# A helical minibinder against DNA polymerase III subunit chi

A phenylalanine on a surface loop marks this site on DNA polymerase III subunit chi, part of the replication machinery of Gammaproteobacteria. A tryptophan lies nearby, and charged residues flank the pair.

Target sequence: MQVDFYILGEAGAEARAHFACRLAEKAYRGAFGVTILAGDSAAAAQLDDMLWSFRQGSFVPHALAREADDTDAVVIAWGSDVPRRDVLVNLTDAIPPDWQGFERVAEIVTADDETRRPARARFRSYRDAGVTPTNHTL

Starting binder, 65 residues: SEEERREEERILKTILEFAELATERGKSERRLNKLIEKAEEFEDSELGREYLRLVKATINAYRAQ

In silico complex, binder last:
Amino acid sequence: MQVDFYILGEAGAEARAHFACRLAEKAYRGAFGVTILAGDSAAAAQLDDMLWSFRQGSFVPHALAREADDTDAVVIAWGSDVPRRDVLVNLTDAIPPDWQGFERVAEIVTADDETRRPARARFRSYRDAGVTPTNHTL
Amino acid sequence: SEEERREEERILKTILEFAELATERGKSERRLNKLIEKAEEFEDSELGREYLRLVKATINAYRAQ
Repeated sequence: MQVDFYILGEAGAEARAHFACRLAEKAYRGAFGVTILAGDSAAAAQLDDMLWSFRQGSFVPHALAREADDTDAVVIAWGSDVPRRDVLVNLTDAIPPDWQGFERVAEIVTADDETRRPARARFRSYRDAGVTPTNHTL
Repeated sequence: SEEERREEERILKTILEFAELATERGKSERRLNKLIEKAEEFEDSELGREYLRLVKATINAYRAQ
């Protein structure tokens, strides 16, 4: 079980979401399943559209959790029902439900104070749960 | 380059496999259309046009049922 924090030089929710798409592509091409947890259904819908077209020539087939089944390696979820895959990418400001059931958790932190403060709280929560996160400053 | 051509072929084969899976599982029209649109990104090459035809044929056969 592994938790990674990716610390970006860019600010804003769009930068966070775009990096999530790049992580999902990398994991998908490595034959890993991915759950991306969005803050709400509107954010999930925007991410769904972004993931189809975020990079020319990419192919990351995916589904919203409400439409997903076990053949969908990449799913976008929100709320408390978090479908189990290999990697959980957290786009919320809270500890993801059932996070310990995943092989990896990826946290993405942008350069603004509003996202960094909740991220420090999550870092501490993971550590207090017995998992020492790894930081990647980009 | 030859490496770029091999990567293109791998992606196109995967798109076709997903079109076959999507029709077998009855995935939404939105998802079927997205698969076609993704294959269209490769239509500048002969190989890309061949795979686009196959993806469309697969989906159109499903729609005719």

All structures here are computed models, and the binding outcomes drawn from them are predictions rather than measurements.

At the start, binder Thr14, Ile15 and Phe18 on the first helix and Leu35 on the second gather around target Phe59, while binder Lys34 rests on target Trp52. Each mutant is made from the working design, the best so far, and compared with it.

## E7A and R25H

Both edits remove salt bridges from the binder's first helix: Glu7 pairs with target Arg29, and Arg25 with target Asp69 and Asp70. I'd call this mutant a predicted loser for binding. Ala7 has no lasting partner, His25 rests on target Thr71, and binder Ile11 gains contact with target Gly57. The new packing probably fails to repay the lost charge pairs.

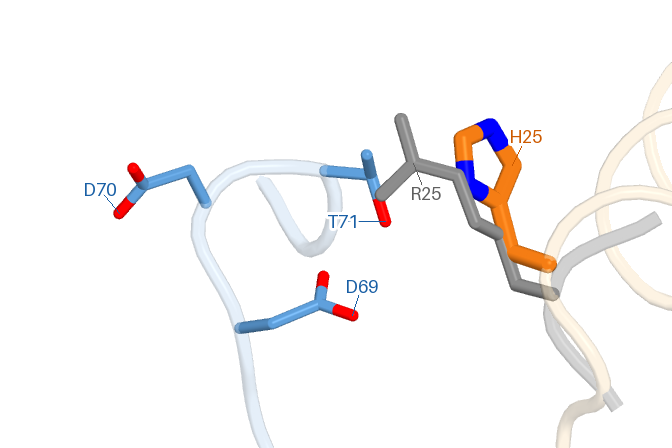
R25H beside target Asp69, Asp70 and Thr71, with the old side chain gray, the new one orange and target residues blue. In every panel, a dashed line is a polar contact in that particular model; the description keeps to bonds found in a majority of the models.

## E7D and R25N

The same salt-bridging residues become aspartate and asparagine. In silico, affinity declines relative to the working design. Asp7 makes no stable contact, Asn25 only grazes target Thr71, and binder Arg10 now lies near the like charge of target Arg29. Aspartate keeps the negative charge but seems too short to replace glutamate.

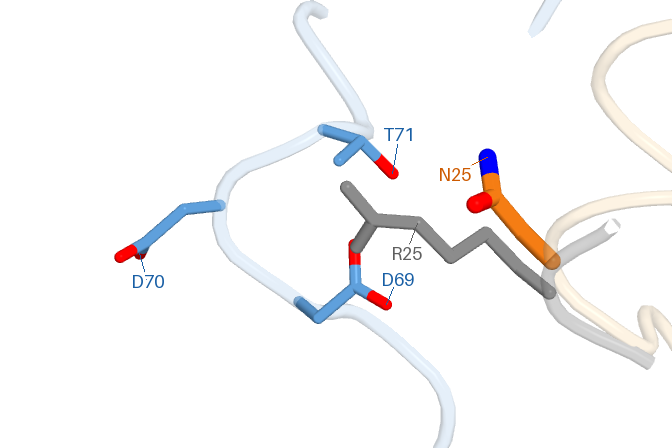
R25N with target Asp69, Asp70 and Thr71.

## R10Y

Binder Arg10, on the first helix with no regular target partner, becomes tyrosine. For this mutant, the interface is predicted to bind better, and R10Y is carried forward. Tyr10 lies against target Arg29. An aromatic ring suits arginine's flat, charged end, and removing a nearby positive charge may also help.

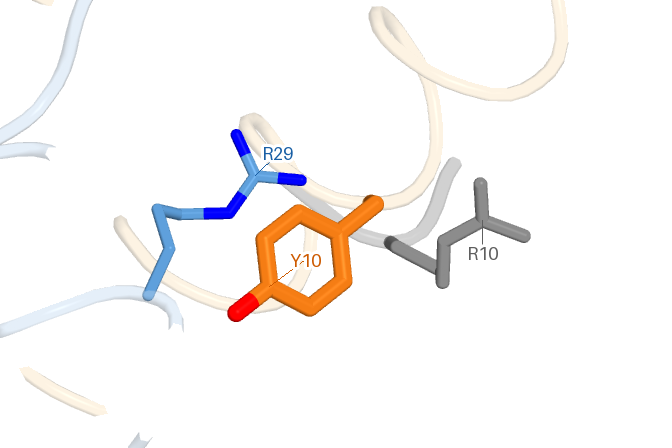
R10Y beside target Arg29.

## E7S and Y10L

Binder Glu7 and Tyr10, both partners of target Arg29, become serine and leucine. I'd expect this pair to lose binding strength. Neither replacement holds on to the target, which suggests that engaging Arg29 matters, though the two losses cannot be weighed separately.

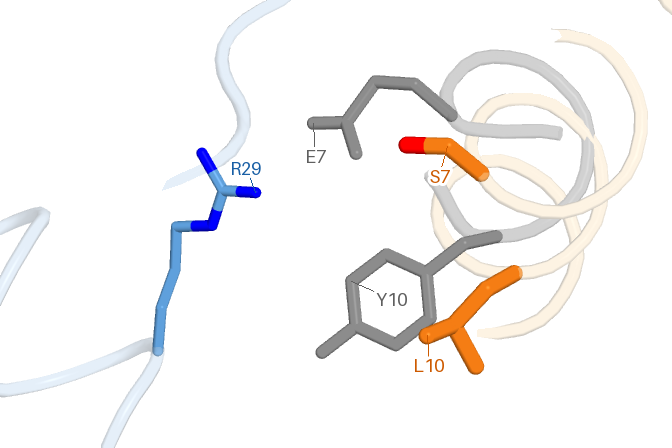
E7S and Y10L with target Arg29.

## K27R

Lys27, in the binder's loop, forms salt bridges with target Asp69 and Asp72 and here becomes arginine. Computed affinity falls far below that of the working design. Arg27 keeps those bridges and adds a hydrogen bond to the backbone of target Glu67, but binder Leu21 leaves target Thr71 and binder Arg25 leaves target Asp70. The larger group may displace its neighbors, although the contacts hardly explain so steep a fall.

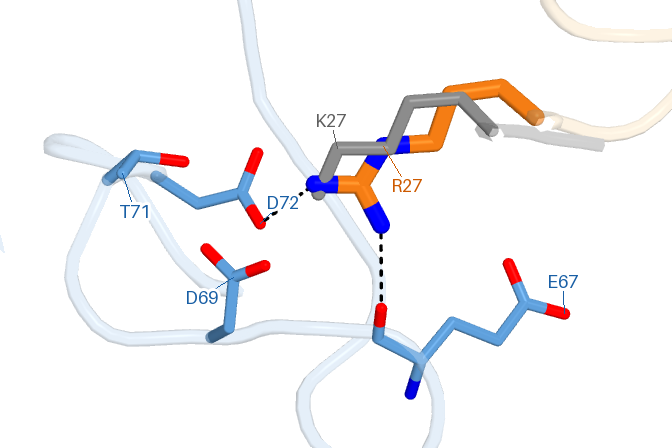
K27R among target Glu67, Asp69, Thr71 and Asp72.

## K34W and F42T

These edits replace two residues of the binder's second helix: Lys34, against target Trp52, and Phe42, against target Gly57. The modelled interface binds far worse. The binder cannot be placed reliably, so its new contacts are unknown. Crowding at position 34 and lost packing at 42 are both plausible causes.

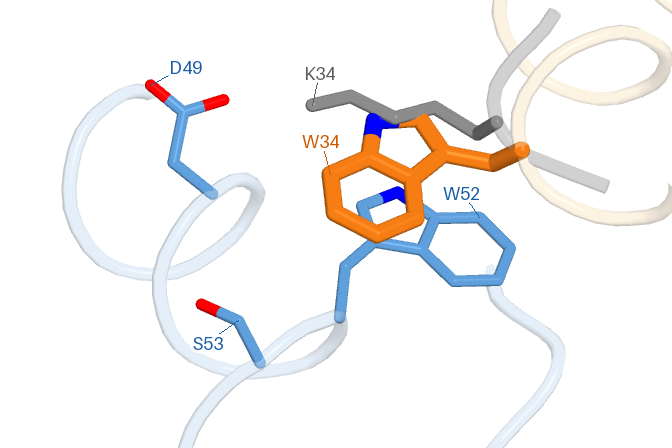
K34W with target Asp49, Trp52 and Ser53.

## L21F

Binder Leu21, which touches target Thr71 from the first helix, becomes phenylalanine. I'd call L21F a heavy loser in predicted binding. The ring still meets Thr71, but binder Arg25 loses target Asp70 and binder Lys38 loses target Phe59. The extra bulk may shift the way both helices sit.

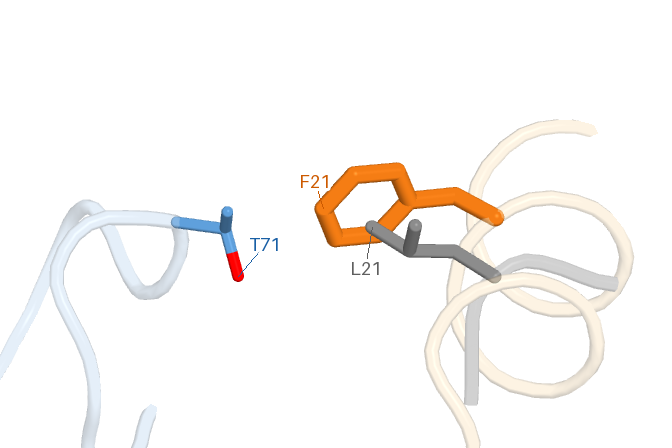
L21F beside target Thr71.

## T14Q and N33E

Binder Thr14, against target Phe59, becomes glutamine, and Asn33, on the second helix without a lasting contact, becomes glutamate. In silico, affinity improves, and both edits enter the working design. Gln14 stays on Phe59 and adds a hydrogen bond to target Tyr28, while Glu33 finds no partner. The added bond is a plausible reason, but an indirect effect of Glu33 cannot be excluded.

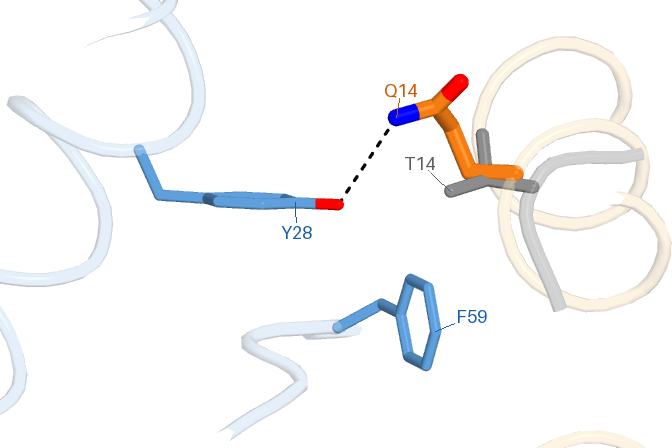
T14Q with target Tyr28 and Phe59.

## F18T and K27H

Before these edits, binder Phe18 covers target Phe59 and Pro61, and binder Lys27 pairs with target Asp69 and Asp72 while hydrogen bonding to Thr71. The mutant is predicted to bind about equally well, and the working design stays. Thr18 keeps the same packing partners, His27 hydrogen bonds to Asp69, and binder Arg31 loses its bond to the backbone of target His62. Both positions appear to allow some latitude, unless opposing effects cancel.

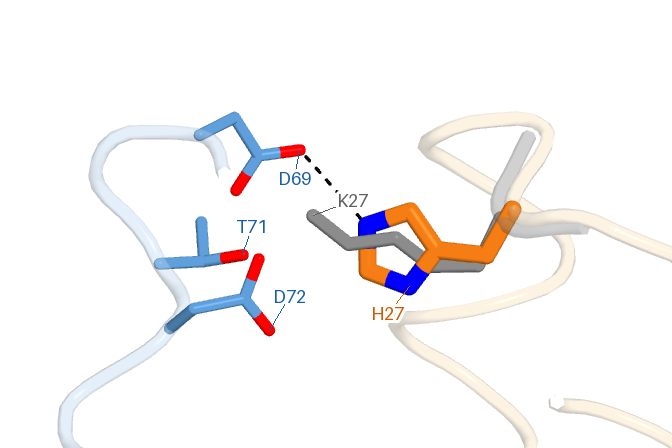
K27H with target Asp69, Thr71 and Asp72.

## I15Y and E41Y

Tyrosines replace binder Ile15, against target Phe59, and second-helix Glu41, which touches target Gln56 and hydrogen bonds to the backbone of Gly57. I'd expect this mutant to lose by a wide margin. The model gives no trustworthy bound arrangement. Large rings may fit poorly against this target loop, but either edit could be responsible.

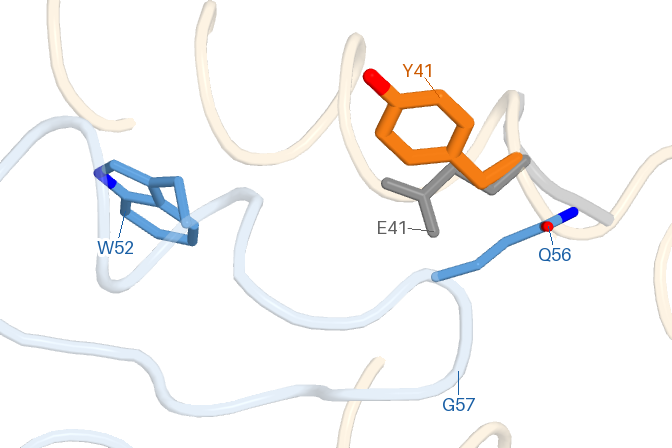
E41Y with target Trp52, Gln56 and Gly57.

## R25S and R30Y

Two binder arginines change: Arg25, which engages target Asp69, Asp70 and Thr71, and second-helix Arg30, which bridges to target Asp48 and Asp49. Computed affinity drops below that of the working design. Ser25 is left unpartnered, and Tyr30 hydrogen bonds to Asp49. Binder Leu21 and Lys27 lose target Thr71 and Asp69 respectively, and binder Arg31 trades target His62 for a salt bridge with Glu67. The cost may come from this wider rearrangement along the acidic loop.

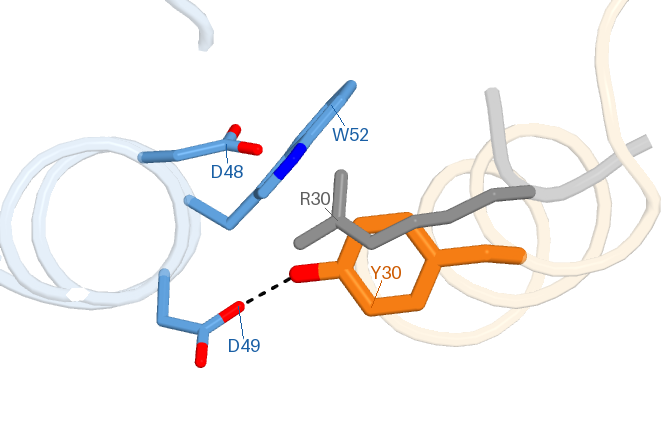
R30Y with target Asp48, Asp49 and Trp52.

## R30V and K38V

Valines replace binder Arg30, the partner of target Asp48 and Asp49, and binder Lys38, which lies on target Ser58 and hydrogen bonds to the backbone there and at Trp52. The predicted interface binds far worse. Val30 makes no lasting contact, and Val38 only brushes target Trp52, Ser58 and Phe59. Valine's side chain cannot hydrogen bond and is poorly suited to helices, and either weakness could contribute.

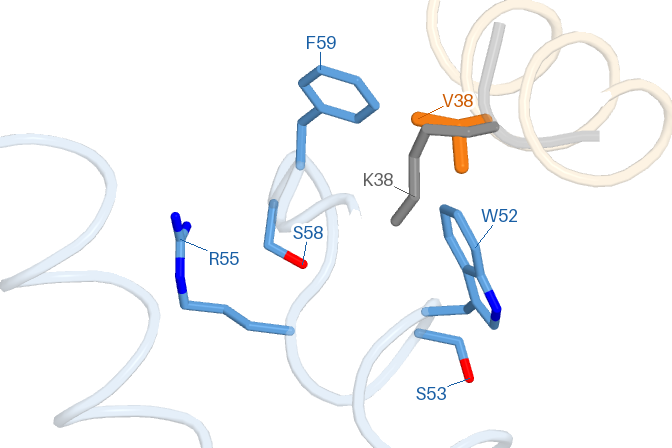
K38V among target Trp52, Ser53, Arg55, Ser58 and Phe59.

## Q14M and K34I

Nonpolar residues replace binder Gln14, which meets target Tyr28 and Phe59, and binder Lys34, which rests on target Trp52. I'd call this pair a severe predicted loss for binding. No dependable placement emerges, so contacts cannot explain it. As with K34W, the loss of lysine's flexible chain is a suspect, but a second edit again clouds the comparison.

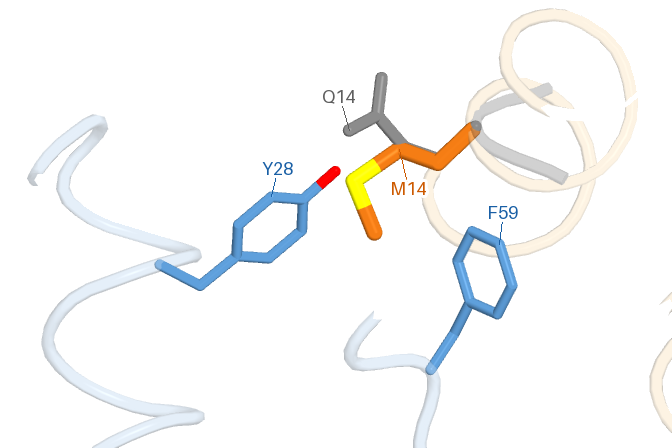
Q14M with target Tyr28 and Phe59.

## K27H and R30Y

This mutant changes binder Lys27, which contacts target Asp69, Thr71 and Asp72, and binder Arg30, which contacts target Asp48 and Asp49. In silico, its affinity declines. His27 has no settled partner, Tyr30 hydrogen bonds to Asp49, and binder Lys34 gains a salt bridge to that same aspartate. Binder Leu21 and Arg31 lose target Thr71 and Asp72 respectively, so a looser hold on the acidic loop may be responsible.

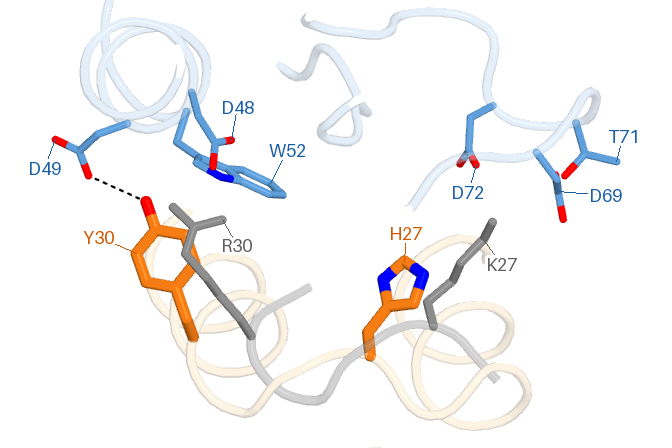
R30Y and K27H with target Asp48, Asp49, Trp52, Asp69, Thr71 and Asp72.

## R30M and E41Q

Uncharged residues replace binder Arg30, paired with target Asp48 and Asp49, and binder Glu41, set against target Gln56 and Gly57. The modelled interface binds much as before, and neither edit is kept. Met30 has no regular contact, and Gln41 just grazes target Trp52. The lost interactions seem to contribute little, perhaps because water competes well for these charged groups.

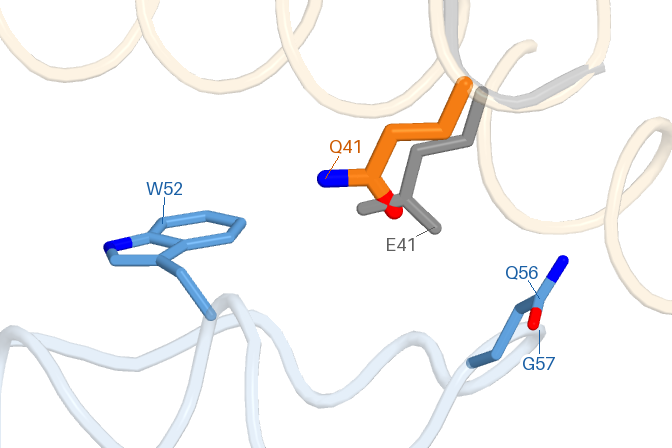
E41Q with target Trp52, Gln56 and Gly57.

## Q14T and R31I

Binder Gln14, touching target Tyr28 and Phe59, returns to threonine. Isoleucine replaces second-helix Arg31, which lies on target Trp52 and Ala63, bonds to the His62 backbone and pairs with Asp72. I'd call this mutant a predicted winner, and it becomes the working design.

Thr14 now nestles against target Tyr28, Phe59 and Pro61, and Ile31 against target Glu67. Binder Lys27 and Ser28 gain hydrogen bonds to Glu67, and binder Ile11 reaches target Ser58. In exchange, binder Lys27 loses target Asp69, binder Lys38 its packing against Ser58, and binder Glu41 its bond to target Gly57. The smaller side chains together may let the binder settle into a better fit.

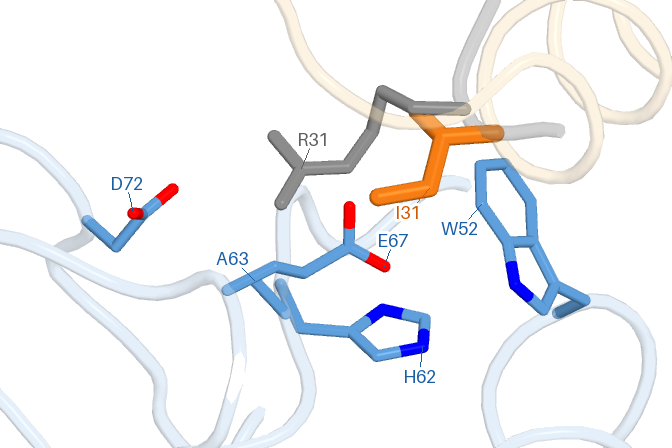
R31I among target Trp52, His62, Ala63, Glu67 and Asp72.

## I11K and R30H

Binder Ile11, on the first helix against target Ser58, becomes lysine, and binder Arg30, bridging to target Asp48 and Asp49, becomes histidine. Computed affinity falls sharply, and the binder's position on the target is uncertain. Since an earlier mutant tolerates losing Arg30, suspicion falls on the new charge at a packing position, though His30 is not cleared.

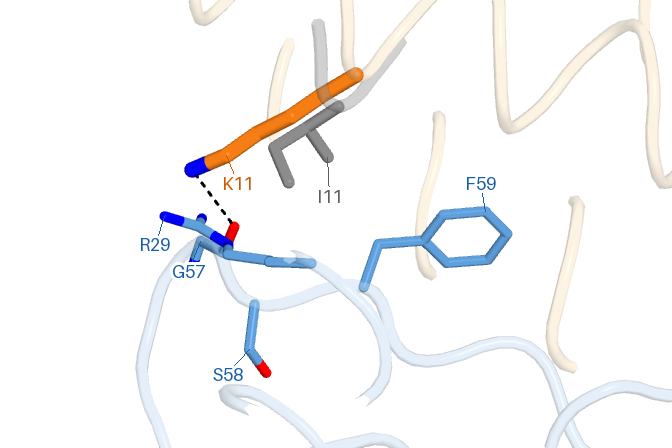
I11K with target Arg29, Gly57, Ser58 and Phe59.

## E24Q and I31K

Binder Glu24, unpartnered on the first helix, becomes glutamine, and Ile31, against target Glu67, becomes lysine. The interface is predicted to bind far worse. Gln24 remains free, while Lys31 lies on target Trp52 and bonds to the His62 backbone, much as arginine does. Salt bridges to target Asp69 and Asp70 return, as does binder Lys38's packing against target Ser58. However, binder Ile11 leaves Ser58, and binder Thr14 leaves target Tyr28 and Pro61. That first-helix packing may be worth more than the recovered contacts.

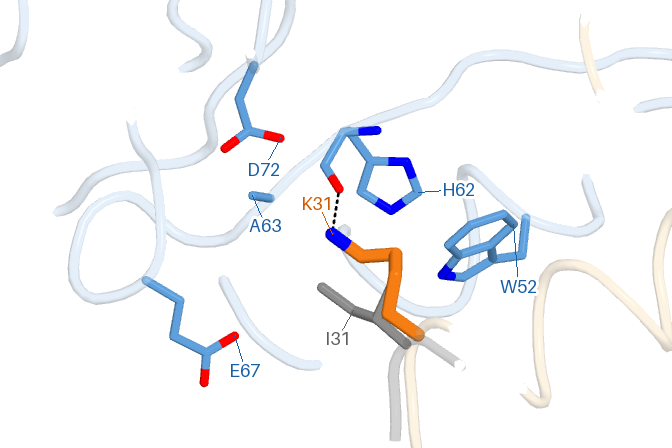
I31K among target Trp52, His62, Ala63, Glu67 and Asp72.

## The design with R10Y, R31I and N33E

The best design overall comes from the Q14T and R31I mutant and differs from the start by R10Y, R31I and N33E. It is predicted to bind far better than the start, with a confidently modelled interface.

Final sequence: SEEERREEEYILKTILEFAELATERGKSERILEKLIEKAEEFEDSELGREYLRLVKATINAYRAQ

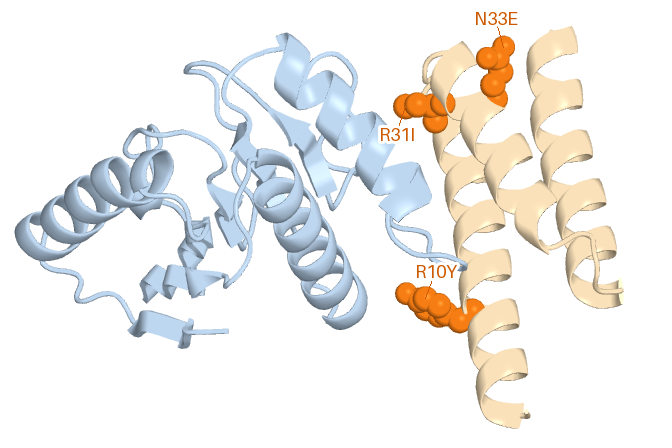
The whole final complex, with the target pale blue, the binder pale orange and side chains that differ from the start as orange spheres.

## What this target wants from a binder

The predictions favor close packing around target Phe59 and Trp52, supplied by binder Thr14, Ile15, Phe18, Leu35 and the long chain of Lys34. Binder Lys38 adds hydrogen bonds to the target backbone, and nonpolar Ile11 and Phe42 cover target Ser58 and Gly57.

At target Arg29, they favor glutamate at binder position 7 and an aromatic ring at 10. Along the target's acidic loop, they favor binder Leu21, Lys27 and Ser28, with a compact nonpolar residue at 31 alongside threonine at 14. Salt bridges vary in value, and those of binder Arg30 appear dispensable.

The predictions argue directly against phenylalanine at binder position 21 and arginine at 27. On the weaker evidence of paired edits, they also discourage lysine at 11 or 31, tyrosine at 15, 30 or 41, and replacing Arg25, Lys34 or Lys38.